Designing an antibody Fv against a Paenibacillus HPr domain

The target is an HPr domain-containing protein from Paenibacillus, possibly just one domain of it.

Target sequence: MKKTFIVKNTDGLHYRPASLIVEIAQQAPCSLKLIKEGKTANPASMMSILKLGVKYGEAITIETEGDHAESILDAIGRIIETNEE

The site is mostly helical, spanning Tyr15 to Gln27 and Ser71 to Ile79, with neighbouring loops. Our binder is an antibody Fv, numbered sequentially along each chain.

Starting design: VH: QVQLQESGPGLVKPSETLSLTCTVSGGLDPLFSYSWIRQPPGKGLEWIGYIRFFGRTNYNPSLKSRVTISVDTAKNQFSLNLNSVTAADTAVYYCARFWLLKGKRNPEDYDPNVWGQGTPVTVSS VL: DIVMTQSPLSLPVTPGEPASMSCRSSQSLLDIDGDNDLDWYLQKPGQSPQLLIYLASNRLSGVSDRFSGSGSGTNFTLKISRVEAEDVGVYYCMQDLMGTITFGPGTKVDIK

Folding the sequences together gives this model.
């Protein structure tokens, strides 16, 4: 599955939202990719996510394949689109 | 909106296993942790442990050797097994969910953290 | 293990007067984002606990503005500007910084 989300957190994918993505990605029974402007991040690597340099209002594409792929894509998308301020 | 409901026996014999189930209306969600918490009569709250949507658990170190928490996402349930109970395990047992994406705002439509009503369990011969 | 302590354990109050209670942790609750992972709960007699304050100082929607939380690191305070009869119960602080959850022993607020 593949879907694009707009970053709504005013601090971008800062440590807390990024760490939750990492945790989900490490436990998920499916493959997961984060893509920004042609760059692919390993969502199980904090450093890889932070290197994307994602800012408020930017688009991120999520790809999932395998078991629970839809629910995981939805969960990651909600993290990206949740404004924590 | 989302409701958590504890179920299970109210009376358990010493040395046996206490088994409780929590049913989550609306289903389990990867963005929450699902906890068991207990309160002995006249005493404070004690966290027992949590489980995540995918089955990752973490337990109170003082109880870890006797505790198993499990999840059944198809049934919208998570469960507690506490082995080898004694009178000291007599308590009200709560299930609760906790929002993992902490921030300075809650979603406007509901309190994301929800507790069950609690179920009294007595350990007695 | 993070140890949580609260004082006083018993707090008799007079309606209309302010009340204050403290919570201390054995180590800093400040996370890498600069937030304190400390929540305050009230358990009224015969009820399940209810969240009042999250991340040390953020009042949950629908909680009276008579309640305020403050503090950072290892030392936290909950204040009630004017105590009302409905405020009776046990107030617990809770931490969840390090993948385990710990409640404080509670402060029991009663009308004297």
């Amino acid at each position: 599955m593949k879907k694009t989300f707009i970053v709504k957190n005013t601090d971008g994918l800062h440590y807390r939202p990024a760490s939750l993505i990492v945790e989900i990605a490490q436990q998920a029974p499916c493959s997961l990719k984060l893509i920004k402007e042609g760059k692919t991040a390993n969502p199980a690597s904090m450093m890889s996510i932070l290197k994307l340099g994602v800012k408020y209002g930017e688009a991120i594409t999520i790809e999932t394949e395998g078991d629970h792929a839809e629910s995981i894509l939805d969960a990651i998308g909600r993290i990206i689109e949740t404004n924590e301020e | 909106q989302v409701q958590l409901q504890e179920s299970g026996p109210g009376l358990v014999k010493p040395s046996e296993t206490l088994s409780l189930t929590c049913t989550v209306s609306g289903g389990l969600d990867p963005l929450f942790s699902y906890s068991w918490i207990r309160q002995p009569p006249g005493k404070g709250l004690e966290w027992i442990g949590y489980i995540r949507f995918f089955g990752r658990t973490n337990y109170n170190p003082s109880l870890k050797s006797r505790v198993t928490i499990s999840v059944d996402t198809a049934k919208n349930q998570f469960s507690l097994n506490l082995n080898s109970v004694t009178a000291a395990d007599t308590a009200v047992y709560y299930c609760a969910r906790f929002w993992l994406l902490k921030g300075k705002r809650n979603p406007e439509d509901y309190d994301p953290n929800v507790w069950g009503q609690g179920t009294p369990v007595t350990v007695s011969s | 293990d993070i140890v949580m302590t609260q004082s006083p354990l018993s707090l008799p109050v007079t309606p209309g007067e302010p009340a204050s209670m403290s919570c201390r942790s054995s180590q800093s609750l400040l996370d890498i984002d600069g937030d304190n992972d400390l929540d305050w709960y009230l358990q009224k007699p015969g009820q399940s606990p209810q969240l009042l304050i999250y991340l040390a100082s953020n009042r949950l929607s629908g909680v009276s503005d008579r309640f305020s939380g403050s503090g950072s690191g290892t030392n936290f305070t909950l204040k009630i500007s004017r105590v009302e009869a409905e405020d009776v119960g046990v107030y617990y602080c809770m931490q969840d910084l390090m993948g385990t959850i710990t409640f404080g022993p509670g402060t029991k607020v009663d009308i004297k």

Every structure and binding verdict here comes from computation, not measurement. Each variant is built on the working design, the best so far and initially this sequence, and its substitutions carry forward only if it improves on it.

1. Heavy-chain R52E + R56H + L101K: the variant's predicted affinity is lower than the working design's. No reliable pose emerges, so we reason from the old contacts. Both arginines form salt bridges with target Glu23, which a glutamate would repel, and Lys101 brings charge to where leucine meets target Leu20 and Ile79.

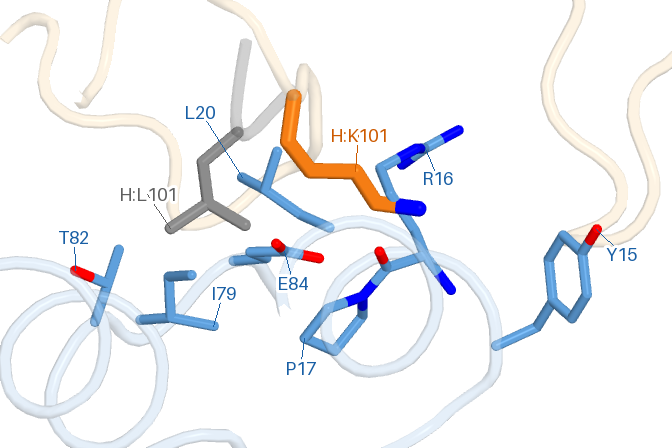
Heavy-chain L101K laid onto the earlier pose near target Leu20 and Ile79, with the old side chain gray, the new orange and target residues blue. In every panel, a dashed line is a polar contact in that particular model; the description keeps to bonds found in a majority of the models.

2. Heavy-chain L31Q + R56Q + light-chain D33G: a large predicted regression. The binder cannot be placed with confidence. Heavy-chain Leu31 normally lies against target Leu20, Ala75, Arg78 and Ile79, a largely nonpolar patch that probably suits glutamine poorly. The other substitutions remove side chains contacting target Glu23 and Arg16.

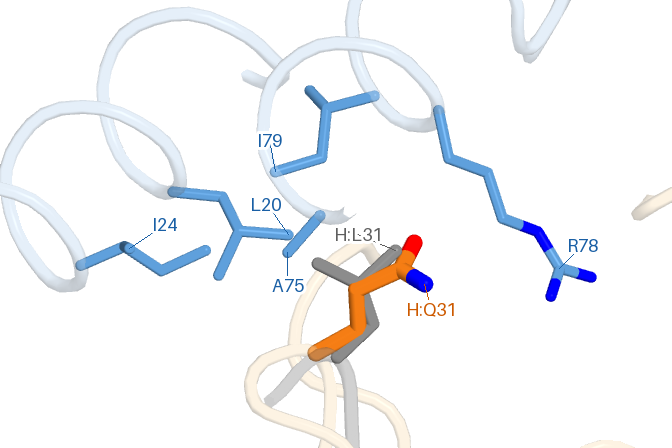
Heavy-chain L31Q near target Leu20, Ala75, Arg78 and Ile79.

3. Heavy-chain F53I + G103V versus the working design: predicted stronger, so both are kept. In CDR-H3, Gly103 only grazes target Glu84, whereas valine has a side chain to rest on Thr82. That may outweigh two losses: position 53 leaves target His68, and heavy-chain Lys102 loses its backbone hydrogen bond to target Arg16.

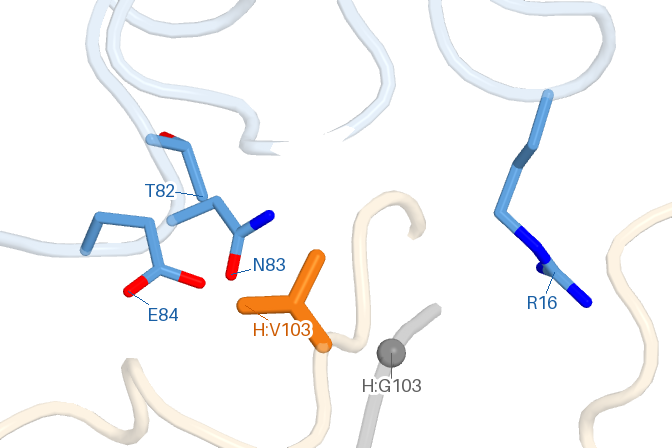
Heavy-chain G103V near target Thr82 and Glu84.

4. Heavy-chain R56P + light-chain I32V + D33F: predicted affinity is about the same, and the working design stands. Pro56 gives up the salt bridge to target Glu23, and Val32 loses target Tyr15. Phe33 trades hydrogen bonds to target His14 and Arg16 for packing against Tyr15, Arg16 and Ser19, which perhaps compensates.

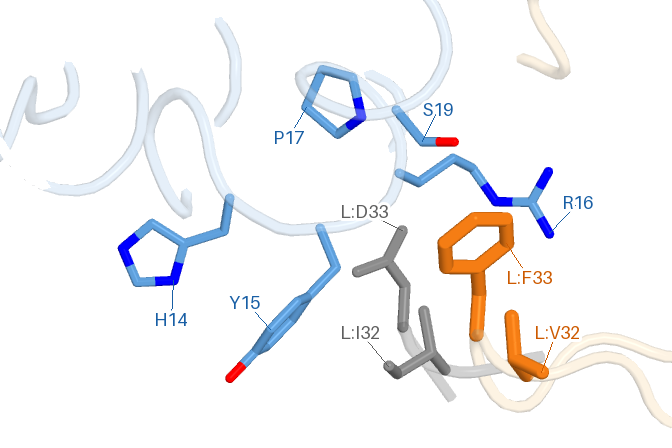
Light-chain D33F + I32V beside target His14, Tyr15, Arg16 and Ser19.

5. Heavy-chain L100T + R105H: a predicted step back. Leu100 sits against target Leu20, which the shorter, more polar threonine scarcely reaches. His105 gains contact with target Glu85 where arginine only brushed the surface, but apparently this cannot repay the lost hydrophobic packing.

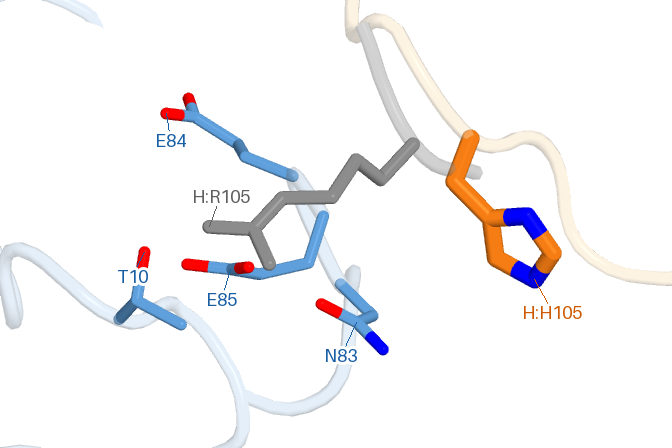
Heavy-chain R105H near target Asn83, Glu84 and Glu85.

6. Heavy-chain L100F + K104G versus the working design: stronger in prediction, and both carry forward. The larger ring keeps target Leu20 and extends to Glu23. Lys104 has no stable contact to lose, and glycine may let the loop resettle. Heavy-chain Val103 gains target Arg16 and Pro17, while heavy-chain Leu101 exchanges target Ile79 and Thr82 for Ser19.

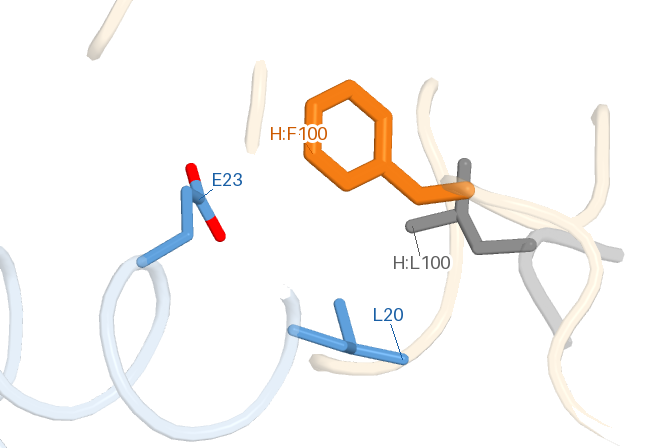
Heavy-chain L100F beside target Leu20 and Glu23.

7. Heavy-chain F100Y + light-chain I32K: predicted affinity is much lower. Tyr100 leaves target Glu23 and hydrogen-bonds to Ser19 and, through backbone, Arg16. Lys32 still meets target Tyr15, but brings positive charge near Arg16. Either change could be costly, and extra hydrogen bonds evidently guarantee nothing.

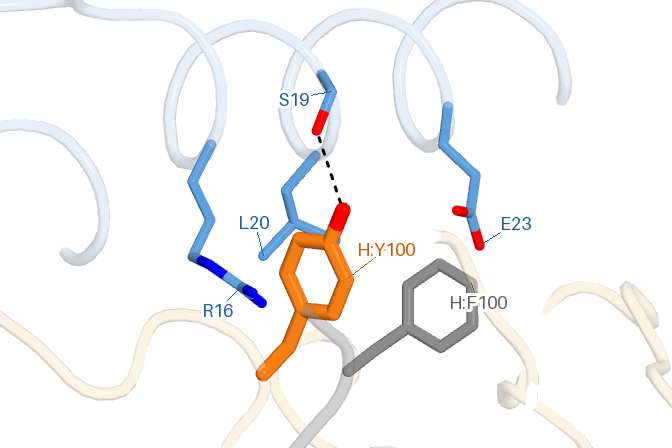
Heavy-chain F100Y among target Arg16, Ser19, Leu20 and Glu23.

8. Heavy-chain P30L + N106Y: a major predicted setback. There is no dependable pose to inspect. Pro30, in CDR-H1, rests on target Ala75, while Asn106 only skims target Asn83 to Glu85. Added bulk at either position might disturb the fit.

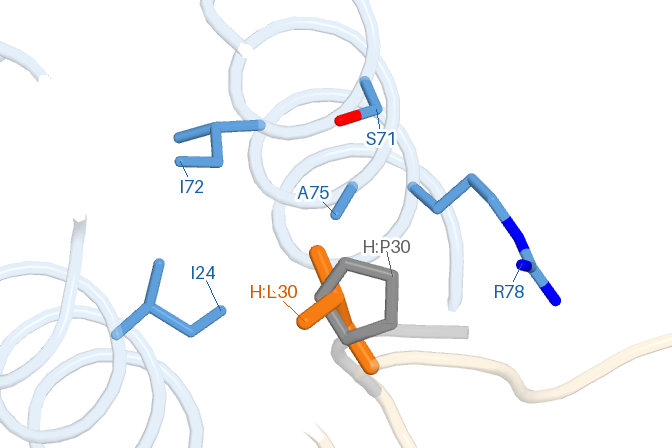
Heavy-chain P30L near target Ile24, Ile72 and Ala75.

9. Heavy-chain R52K + F54L + G104N versus the working design: predicted far weaker. The pose is again uncertain. Lysine keeps the charge facing target Glu23 but lacks arginine's broad guanidinium group. Leucine may cover less of Phe54's patch, target Gln27, Pro29, His68 and Ile72, and asparagine allows fewer backbone shapes than glycine.

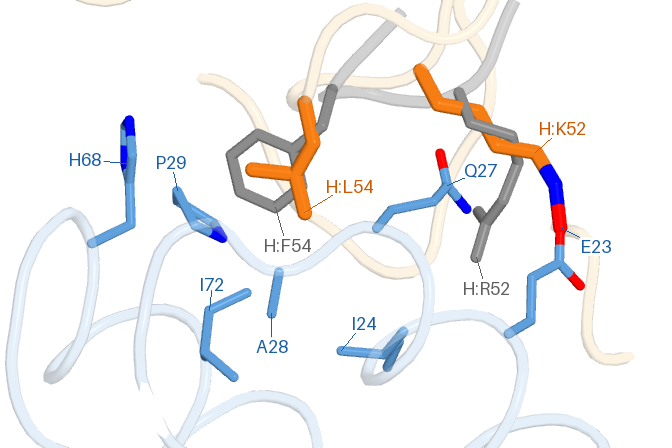
Heavy-chain F54L + R52K near target Glu23, Gln27, Pro29, His68 and Ile72.

10. Heavy-chain P30L + light-chain D37E: predicted affinity falls sharply. Leu30 adds target Ile24 and Ile72 to Ala75, but neighbouring Leu31 loses target Ala75 and Ile79, suggesting that one leucine displaces the other. Glu37 keeps aspartate's charge yet loses its salt bridge to target Arg16.

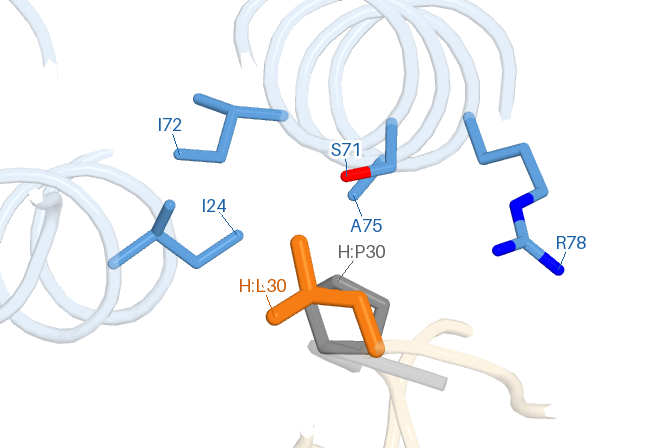
Heavy-chain P30L against target Ile24, Ile72 and Ala75.

11. Heavy-chain R52Y + V103Q: a steep predicted regression. No trustworthy pose results. Tyrosine cannot replace Arg52's salt bridge with target Glu23, and polar glutamine seems a poor match for valine's seat on target Arg16, Pro17 and Leu20.

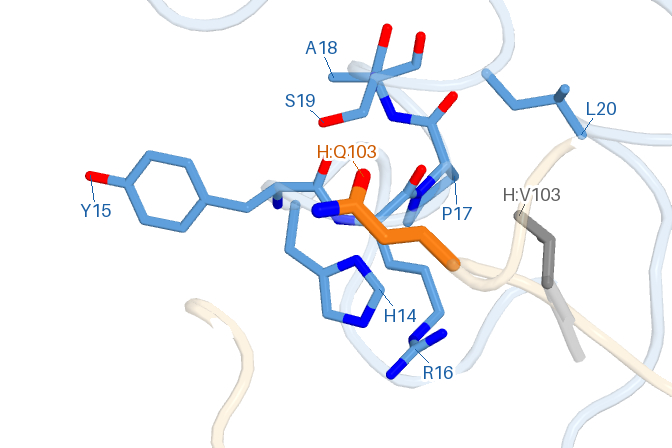
Heavy-chain V103Q laid onto the earlier pose near target Arg16, Pro17 and Leu20.

12. Heavy-chain P30I + I53F + light-chain D37L versus the working design: predicted stronger, and all three are adopted. Ile30 reaches beyond target Ala75 to Ile24, Ser71 and Ile72 while Leu31 keeps its contacts, so its branching may fit better than leucine's. The restored Phe53 regains target His68. Leu37 forfeits the salt bridge to target Arg16, so losing that bridge alone probably does not explain variant 10.

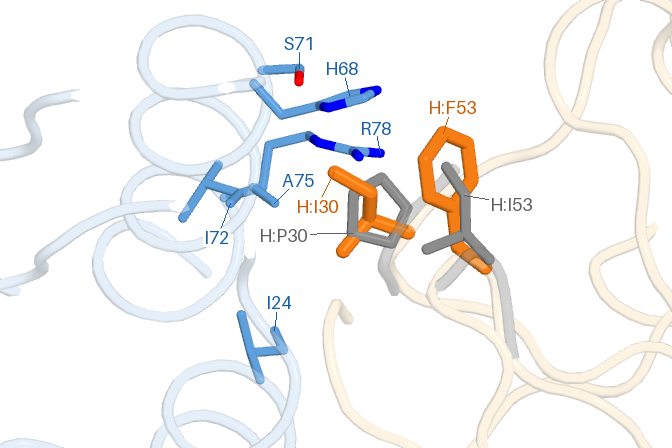
Heavy-chain P30I + I53F near target Ile24, His68, Ser71, Ile72 and Ala75.

13. Heavy-chain G104K + light-chain D33Y: predicted affinity is far lower. Asp33 hydrogen-bonds to target His14 and the backbone of Tyr15 and Arg16. Tyrosine packs here but keeps only the Tyr15 bond. Lys104 hardly contacts the target and may constrain CDR-H3, where Leu101 loses its backbone hydrogen bond to target Arg16.

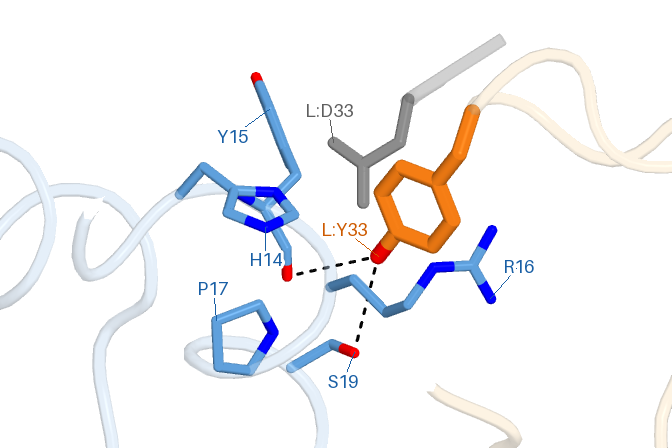
Light-chain D33Y beside target His14, Tyr15 and Arg16.

14. Heavy-chain W99L + F100L + light-chain D33Y: a predicted regression. Neither residue at position 99 holds a lasting target contact, and Leu100 keeps target Leu20 but loses Glu23. Tyr33 swaps aspartate's hydrogen bonds for one to target Ser19. Heavy-chain Leu101 again loses its backbone bond, this time with Gly104 intact, hinting that Tyr33 is involved.

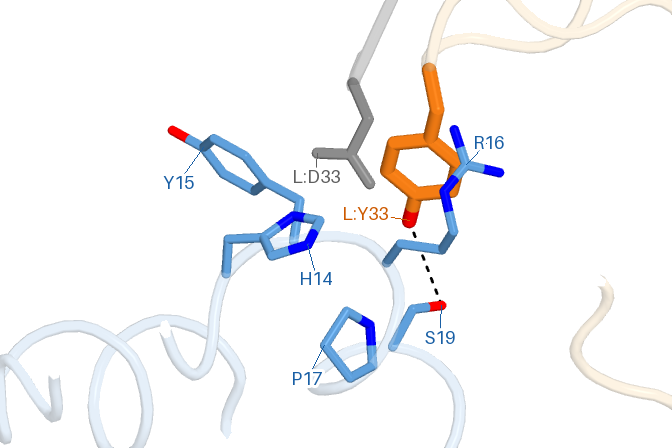
Light-chain D33Y near target Tyr15, Arg16 and Ser19.

15. Heavy-chain D29R + light-chain D35P versus the working design: much weaker by prediction. Two salt bridges disappear, Asp29's to target Arg78 and Asp35's to target Arg16, and Arg29 would presumably repel the former partner. The pose shifts, and heavy-chain Phe100 comes off target Leu20.

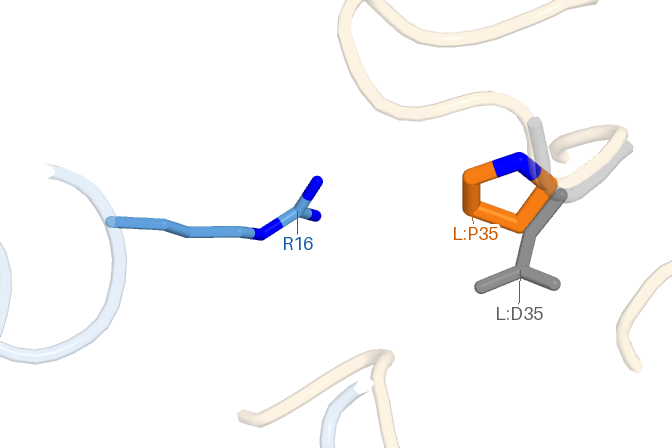
Light-chain D35P near target Arg16, with the old binder laid onto the new pose.

16. Heavy-chain F100L + light-chain D31L + D33N: predicted affinity is markedly lower. Leu100 again loses target Glu23. Light-chain Leu31 touches target Arg16 but cannot pair with its charge, and Asn33, despite resembling aspartate, loses the hydrogen bonds. Removing two negative charges beside that arginine is a plausible cause.

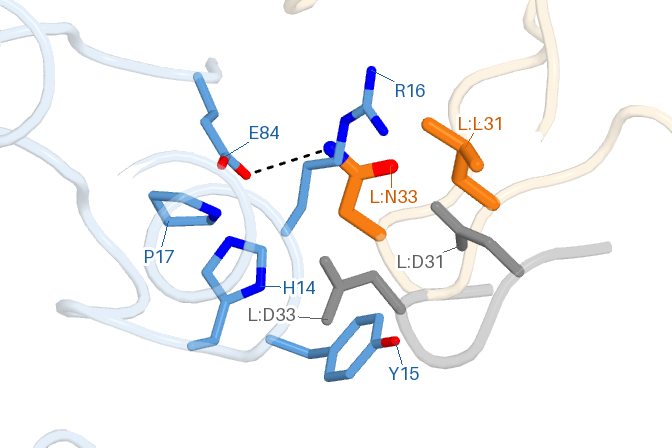
Light-chain D33N + D31L near target His14, Tyr15 and Arg16.

The best design overall is variant 12, predicted to bind far better than the start, with a confidently modelled interface. It carries heavy-chain P30I + L100F + G103V + K104G and light-chain D37L.

Final design: VH: QVQLQESGPGLVKPSETLSLTCTVSGGLDILFSYSWIRQPPGKGLEWIGYIRFFGRTNYNPSLKSRVTISVDTAKNQFSLNLNSVTAADTAVYYCARFWFLKVGRNPEDYDPNVWGQGTPVTVSS VL: DIVMTQSPLSLPVTPGEPASMSCRSSQSLLDIDGDNLLDWYLQKPGQSPQLLIYLASNRLSGVSDRFSGSGSGTNFTLKISRVEAEDVGVYYCMQDLMGTITFGPGTKVDIK

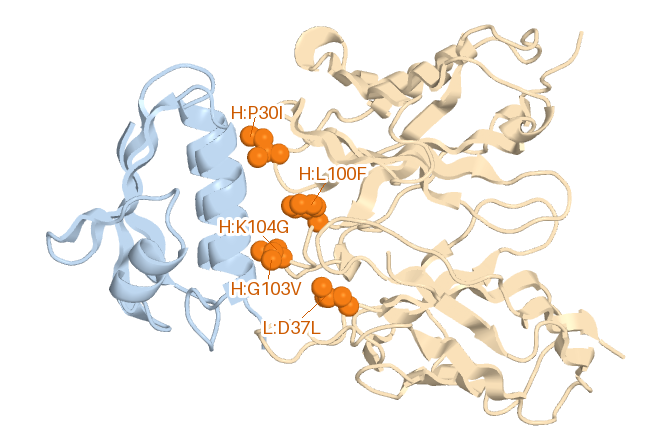
The final complex, with the target pale blue, the binder pale orange and side chains that differ from the start as orange spheres.

What does this target want? Since substitutions always come in groups, each preference is an inference. The predictions favor a hydrophobic heavy-chain core: Ile30 and Leu31 around target Ala75, Phe54 by target Pro29 and Ile72, and Phe100, Leu101 and Val103 around target Leu20, with glycine at heavy-chain 104.

Around that core they favor complementary charge: heavy-chain Asp29 for target Arg78, heavy-chain Arg52 for target Glu23, and light-chain Asp31 and Asp35 for target Arg16. Light-chain Asp33 supplies hydrogen bonds, although one variant tolerates phenylalanine there. Heavy-chain Arg56 and light-chain Asp37 appear more negotiable.

The predictions argue against polar or charged side chains in the core, like charges facing each other, leucine at heavy-chain 30 and tyrosine at light-chain 33.